Replacements in a minibinder against hydroxymyristoyl-ACP dehydratase

The target is hydroxymyristoyl-ACP dehydratase from Aquimarina.

Target sequence: MTTLSILKELPYQKPFLFVDRIIHVNEQQITGTYTFLEDEYFYKGHQKKEPVTPGFILIECMSQIGLVSLGIYLFRNELRDEPLGVAITDTNIHFYTSVLPGEKVTVISDKEYFKFNILKCKMVMYDSKQNLIAKGTITAKLTP

Starting binder sequence: HEITVDDLLDDPDLLERLRGKSEEEAFTEVFAELFERMAQQHPDVFYSPHATSAGFRLLRRIARLAQAVLAALRRRR

This is the structural model for those sequences.
């Protein structure tokens, strides 16, 4: 399965798609990137001179790159008529720096547990200068 | 009041804004409308750094509702 075929299998579309590229993937790890746009809907809540990307958007980006994309890879040899089912059951993410409109992020995700169609991943998100934006874990039940 | 698919389908101003738009443009408009309405109903969630899990769950609900609205609009054509 190619990194491009993972992108094609993602069950998301703009403006609810936060994956630009999958850099590499194997049974244990996935790395991907996304660039937040200047005009995203979540910046319009204007109490600030300089809007920042909300934490719940960063969690969604991390989940799409680090968990859902890896789940697609892990089930690559199983035939499906429907997109991979994903039910996020737990998130535990800590934030260290902000992400501004226009900034590119890199998500690195390591498989921590994959049994009984439960996938738990340990993830980190970096900016283009390799500063730590966020890290923690996301867990989901997958339905192939 | 929980926002429903019918709340959007019964909004004539929204439907006029969607007239003539591609499916991708309509999805973007519907998603943005739902986000705005949810943020107005839950300002403590959407504008607080302390409610990230609740914001994540509402965002995913917005995505599901937007897909359902677009599916309903297709059936009307």
């Amino acid at each position: 399965m190619t990194t491009l075929s993972i992108l094609k299998e993602l069950p998301y579309q703009k403006p609810f798609l936060f994956v630009d590229r999958i850099i590499h993937v194997n049974e244990q790890q996935i790395t991907g990137t996304y660039t937040f746009l200047e005009d995203e809907y979540f910046y319009k809540g204007h109490q600030k001179k300089e809007p920042v990307t909300p934490g719940f958007i960063l969690i969604e980006c991390m989940s799409q790159i680090g968990l859902v994309s890896l789940g697609i890879y892990l089930f690559r040899n199983e035939l499906r008529d429907e997109p991979l089912g994903v039910a996020i059951t737990d998130t535990n993410i800590h934030f260290y720096t902000s992400v501004l409109p226009g900034e590119k992020v890199t998500v690195i995700s390591d498989k921590e547990y994959f049994k009984f169609n439960i996938l738990k991943c340990k993830m980190v998100m970096y900016d283009s200068k390799q500063n730590l934006i966020a890290k923690g874990t996301i867990t989901a039940k997958l339905t192939p | 009041h929980e926002i429903t698919v019918d709340d959007l389908l019964d909004d004539p101003d929204l439907l006029e804004r969607l007239r003539g738009k591609s499916e991708e443009e309509a999805f973007t408009e519907v998603f943005a409308e739902l986000f705005e309405r949810m943020a107005q109903q839950h300002p403590d969630v959407f504008y607080s750094p302390h409610a990230t899990s609740a914001g994540f769950r509402l965002l995913r609900r917005i995505a599901r509702l937007a897909q359902a609205v677009l599916a309903a609009l297709r059936r009307r054509r």

All structures and binding effects here are model predictions, and experiments might show something different.

The first mutant combines Arg60Phe and Gln67Tyr in binder helix 5, and it ranks far worse than the start. Binder Arg60 forms a salt bridge with target Glu60 and a hydrogen bond to target Tyr12, while Gln67 only grazes target Pro11. Phenylalanine can make neither polar interaction, a plausible cause, but the model cannot place the mutant reliably.

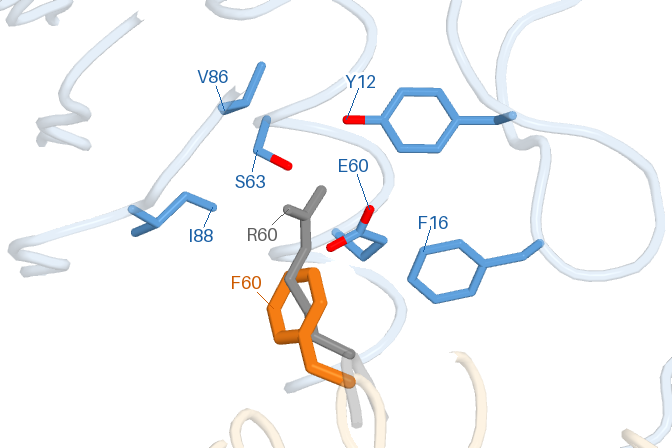
Arg60Phe, with the old side chain gray, the new one orange, and target residues including Tyr12 and Glu60 blue. The close-ups each come from a single predicted structure, whose polar contacts are dashed; the text goes by what most predictions agree on, which may be fewer bonds.

With Thr52Ala, in helix 5, the modelled interface improves, and this becomes the incumbent. Alanine rests against target Gly55 and Phe95 just as threonine does, and neighbouring binder Ser53 gains a hydrogen bond to target Thr91. The smaller side chain may let the helix settle more comfortably.

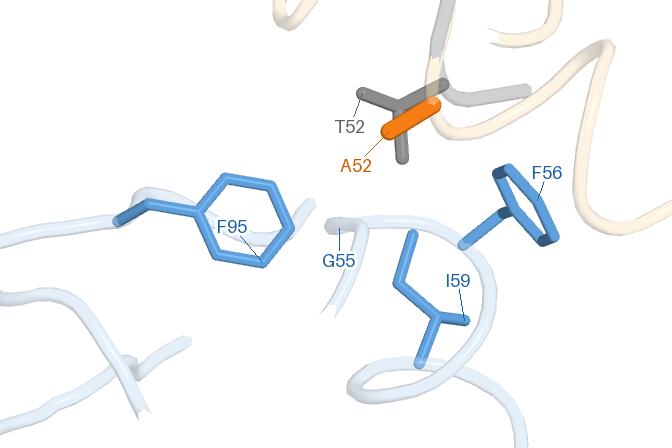
Thr52Ala beside target Gly55 and Phe95.

Phe27Leu, in helix 3, makes the design far less likely to bind, by the model. The ring lies along target Gln13, Lys14 and Pro15, whereas leucine misses Lys14. Binder Ala52 also loses target Gly55, and Arg60 its bond to target Tyr12. This target loop seems to need a broad, flat partner.

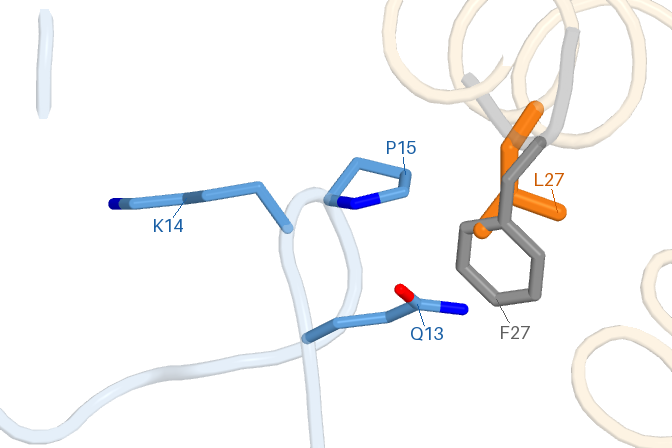
Phe27Leu beside target Gln13, Lys14 and Pro15.

For Phe27Met, Phe31Lys and Phe56Tyr together, the predicted effect is strongly negative, and no dependable binding geometry emerges. In the incumbent, binder Phe31 sits against target Pro15, Phe16 and Tyr41, and binder Phe56 against a patch including target Ile59 and Ile88. Burying lysine could be costly, as could losing the ring at 27, but the effects cannot be separated.

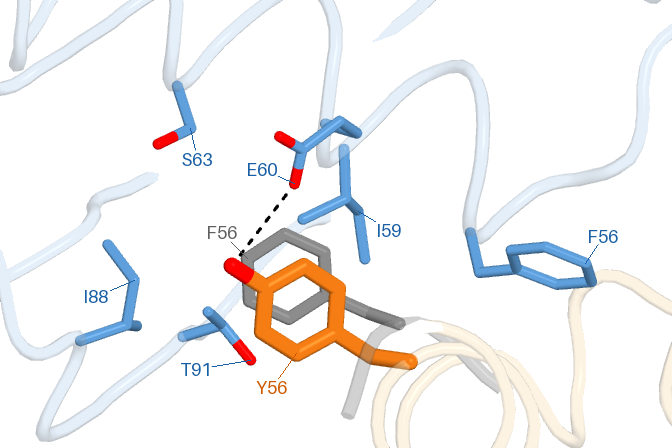
Phe56Tyr near target Ile59, Glu60 and Ile88.

The mutant carrying Thr28Ala, Phe56Leu and Leu59Phe ranks better, and all three are kept. Binder residue 28 still meets target Pro15, and Leu56 holds target Ile59, Glu60 and Ile88 while giving up Ser63 and Thr91. Phe59 retains leucine's contacts with target Phe16, Phe56, Ile57 and Glu60 and adds Phe18 and Tyr41. Binder Arg60 now also leans on target Glu60 and Ile88. Better filling of an aromatic pocket by Phe59 is an attractive explanation, though no replacement is isolated.

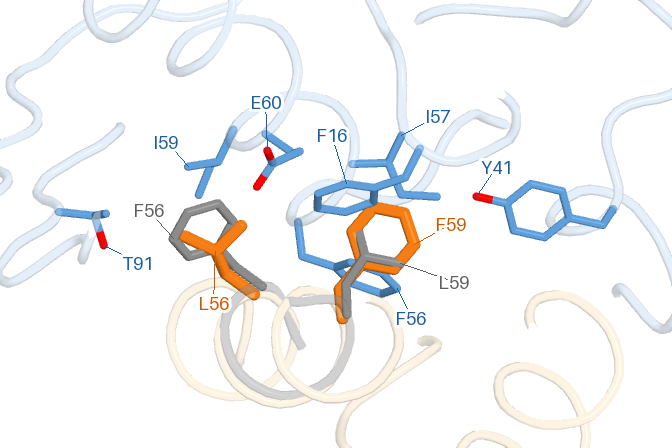
Leu59Phe and Phe56Leu among target Phe16, Tyr41, Ile59 and Glu60.

Phe31Tyr with Leu56Met ranks far worse. The incumbent's Phe31 contacts target Pro15, Phe16 and Tyr41, and its Leu56 contacts target Ile59, Glu60 and Ile88. Both replacements look conservative, and with the mutant's placement uncertain, the contacts do not explain the drop.

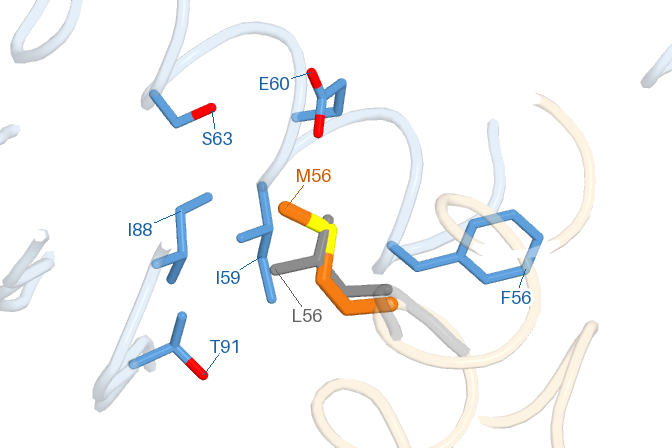
Leu56Met near target Ile59, Glu60 and Ile88.

With Glu24Ile, Phe35Leu and Arg60Glu, the modelled interface deteriorates sharply, leaving no credible complex. Binder Glu24 is peripheral, but Phe35 nestles among target Tyr41, Phe42 and Phe56. The mutant removes that ring and puts an acid where the binder faces target Glu60, so lost packing and charge repulsion may both contribute.

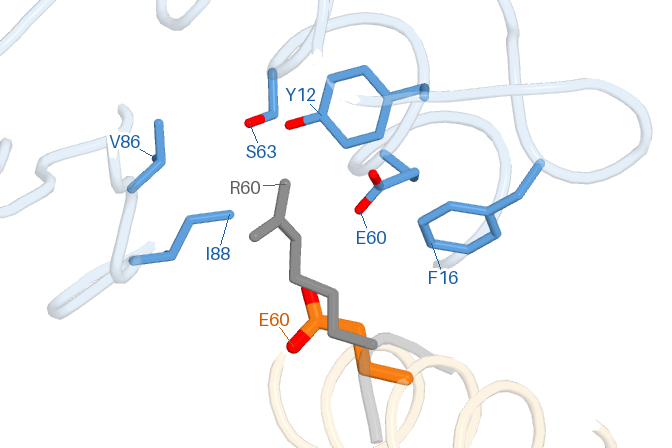
Arg60Glu near target Tyr12, Glu60 and Ile88.

Glu24Asn, Ala52Ile and Gly55Phe give a mutant that is much less likely to bind, by the model. Binder Ala52 already touches target Phe95, and binder Gly55 just brushes target Phe56. Bulky side chains here might push helix 5 away, although the predicted arrangement is too uncertain to confirm it.

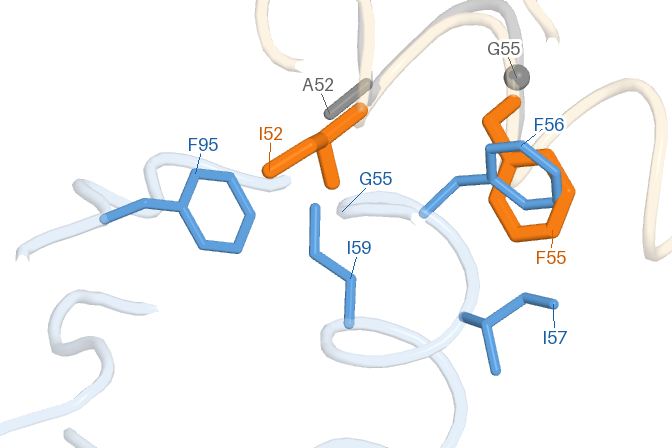
Ala52Ile and Gly55Phe, laid onto the earlier design's pose, near target Phe56 and Phe95.

Pairing Ala28Leu with Phe46Asp has a large negative predicted effect. Binder Ala28 sits against target Pro15, and Phe46, in helix 4, against target Phe56. The mutant has no trustworthy placement, but leucine may crowd the proline, and aspartate is a poor chemical match for an aromatic surface.

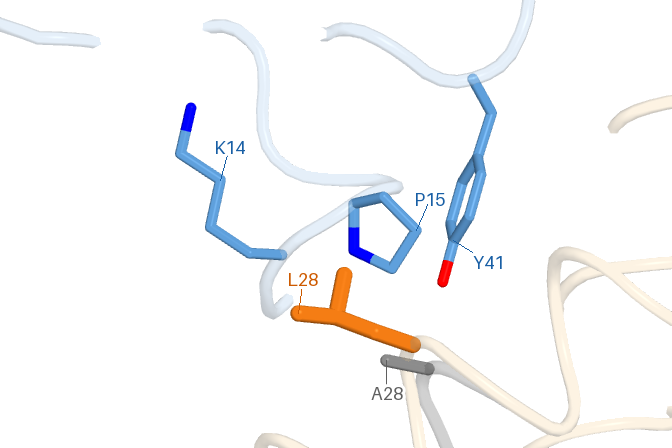
Ala28Leu near target Lys14, Pro15 and Tyr41.

Ala32Ile and Ala63Pro make the design more likely to bind, by the model, and both join the incumbent. Binder Ala32 has no lasting contact, whereas isoleucine reaches from helix 3 to target Tyr41. Pro63 keeps alanine's contact with target Phe16. Binder Ala52 regains target Gly55, while Leu56 loses target Ile88 and Arg60 its bond to target Tyr12, which therefore seems dispensable. The added hydrophobic packing may explain the gain, but proline, usually awkward in a helix, could also play a part.

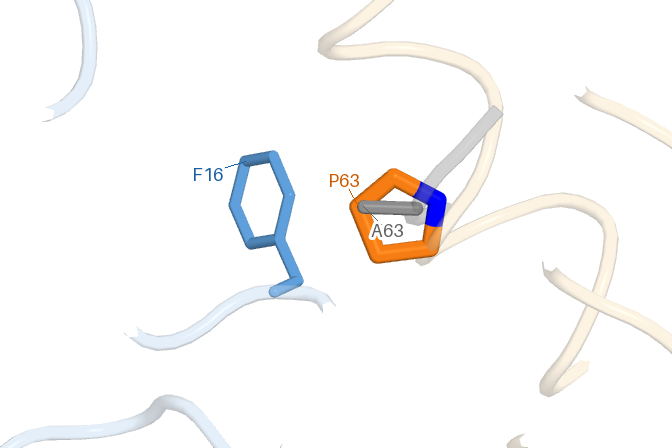
Ala63Pro beside target Phe16.

Leu56Ser with Pro63Arg ranks about the same, so the incumbent stays. Serine keeps leucine's contact with target Ile59 but loses Glu60. Arg63 still meets target Phe16, adds Tyr12 and hydrogen-bonds to the backbone of Pro11. Binder Ile32 reaches target Pro15, and Arg60 recovers its bond to target Tyr12. Gains and losses may cancel.

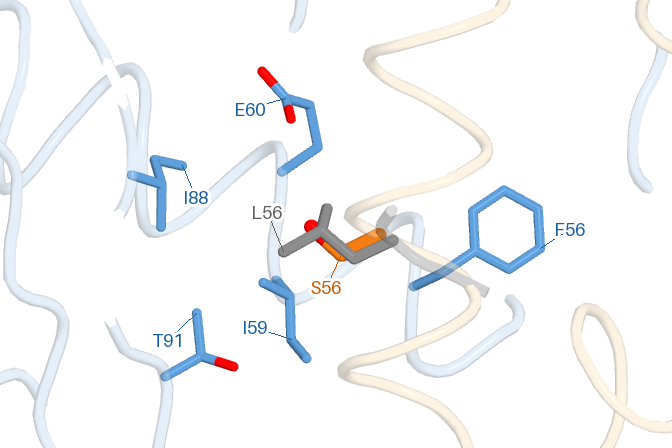
Leu56Ser near target Ile59 and Glu60.

The modelled interface deteriorates greatly under Phe35Glu and Phe59Tyr. Where binder Phe35 packs into target Tyr41, Phe42 and Phe56, glutamate only skims the surface. Tyr59 preserves the phenylalanine's contacts and adds a hydrogen bond to target Tyr41, but binder Ala28 and Ile32 lose their packing. The vacated aromatic cluster is the likelier cause, though a cost from the hydroxyl cannot be excluded.

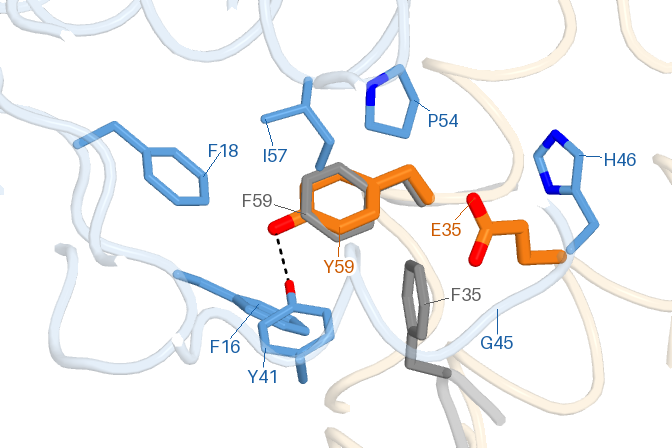
Phe59Tyr and Phe35Glu among target Phe16, Phe18, Tyr41 and His46.

Leu56Asn alone has an essentially neutral predicted effect and is not kept. Leucine lies against target Ile59 and Glu60; asparagine touches target Phe56 and Ile59 and hydrogen-bonds to Glu60 and the Phe56 backbone. Binder Arg60 regains its bond to target Tyr12, while Ser53 trades its bond to target Thr91 for simple contact. Polar interactions apparently substitute for hydrophobic ones here without surpassing them.

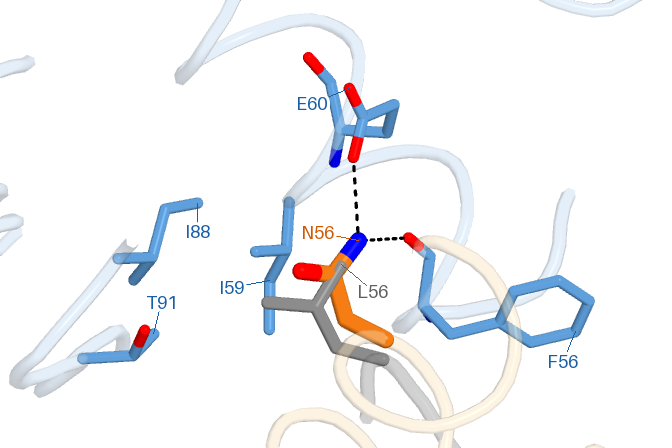
Leu56Asn near target Phe56, Ile59 and Glu60.

Leu56Arg and Gln67Asn together rank worse. Arginine keeps target Ile59 and exchanges Glu60 for Ile88, while binder residue 67 remains marginal. Binder Ser53 loses its bond to target Thr91, and Arg60 its contact with target Ile88, suggesting that the long side chain disturbs its neighbours.

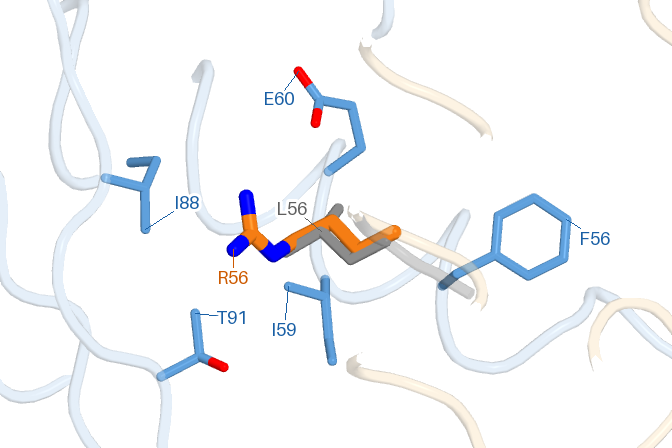
Leu56Arg near target Ile59, Ile88 and Thr91.

Glu36Asp with Gly55Ala leaves the modelled interface about as good as before, and the incumbent stands. Neither acid at binder position 36 engages the target steadily. Ala55 meets target Phe56 more fully than glycine does, but binder Ala52 loses target Gly55 and Phe95, so the added methyl may simply trade one contact for others.

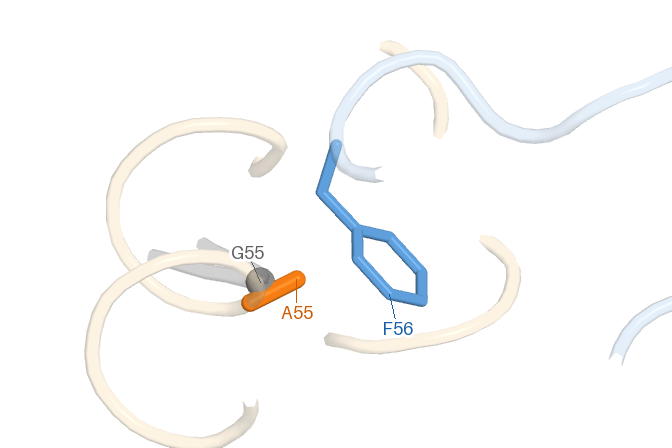
Gly55Ala beside target Phe56.

For Phe27Asp with Phe31Tyr, the predicted effect is negative. Aspartate hydrogen-bonds to target Gln13 but gives up the ring's packing along Gln13, Lys14 and Pro15. Tyr31 retains target Pro15, Phe16 and Tyr41 and adds a hydrogen bond to Tyr41. Uncovering the loop probably matters, as with Phe27Leu, although Tyr31 also appears in an earlier unfavourable mutant.

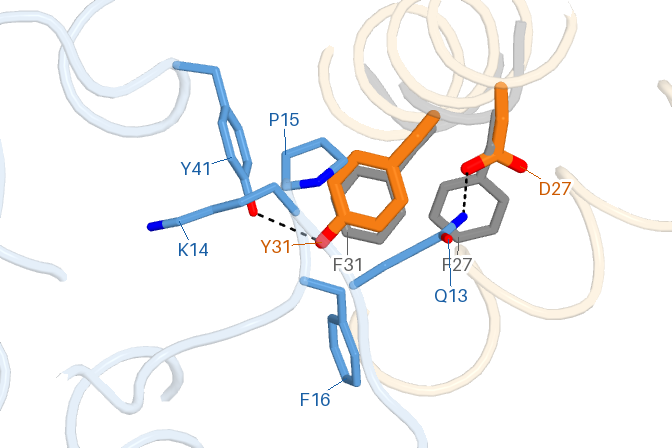
Phe31Tyr and Phe27Asp beside target Gln13, Lys14, Pro15, Phe16 and Tyr41.

The best design overall carries Thr28Ala, Ala32Ile, Thr52Ala, Phe56Leu, Leu59Phe and Ala63Pro. It ranks far better than the start, and its interface is confidently predicted.

Final binder sequence: HEITVDDLLDDPDLLERLRGKSEEEAFAEVFIELFERMAQQHPDVFYSPHAASAGLRLFRRIPRLAQAVLAALRRRR

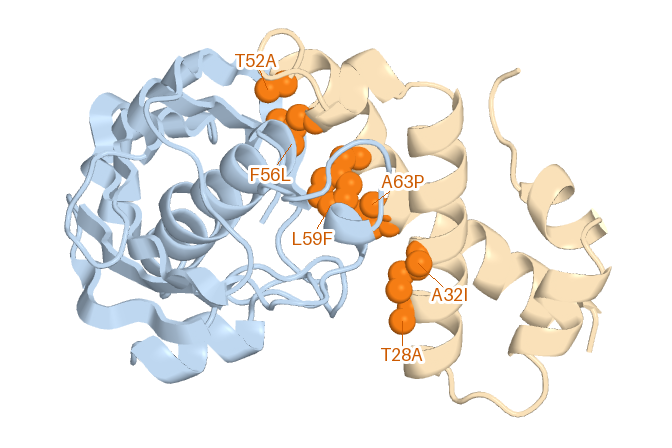
The whole final complex, with the target pale blue, the binder pale orange, and side chains that differ from the start as orange spheres.

The predictions favour a binder that covers this target's nonpolar surface with aromatic rings: Phe27 and Phe31 on the target loop around Pro15, Phe35 and Phe46 around target Phe56, and Phe59 in the pocket lined by target Phe16, Phe18 and Tyr41, with hydrophobic Ile32 alongside. They also favour keeping Arg60 opposite target Glu60, and small residues at binder positions 28, 52 and 55. Binder position 56 accepts leucine or a modest polar residue, and extra hydrogen bonds do not guarantee a gain.

The changes to avoid are shrinking or charging the aromatic residues of helices 3 and 4, removing the positive charge at binder position 60, and adding bulk where the helices lie close to the target. Of these preferences, only those for Phe27 and Ala52 and the tolerance of Asn56 rest on single replacements; the rest are inferred from combined ones.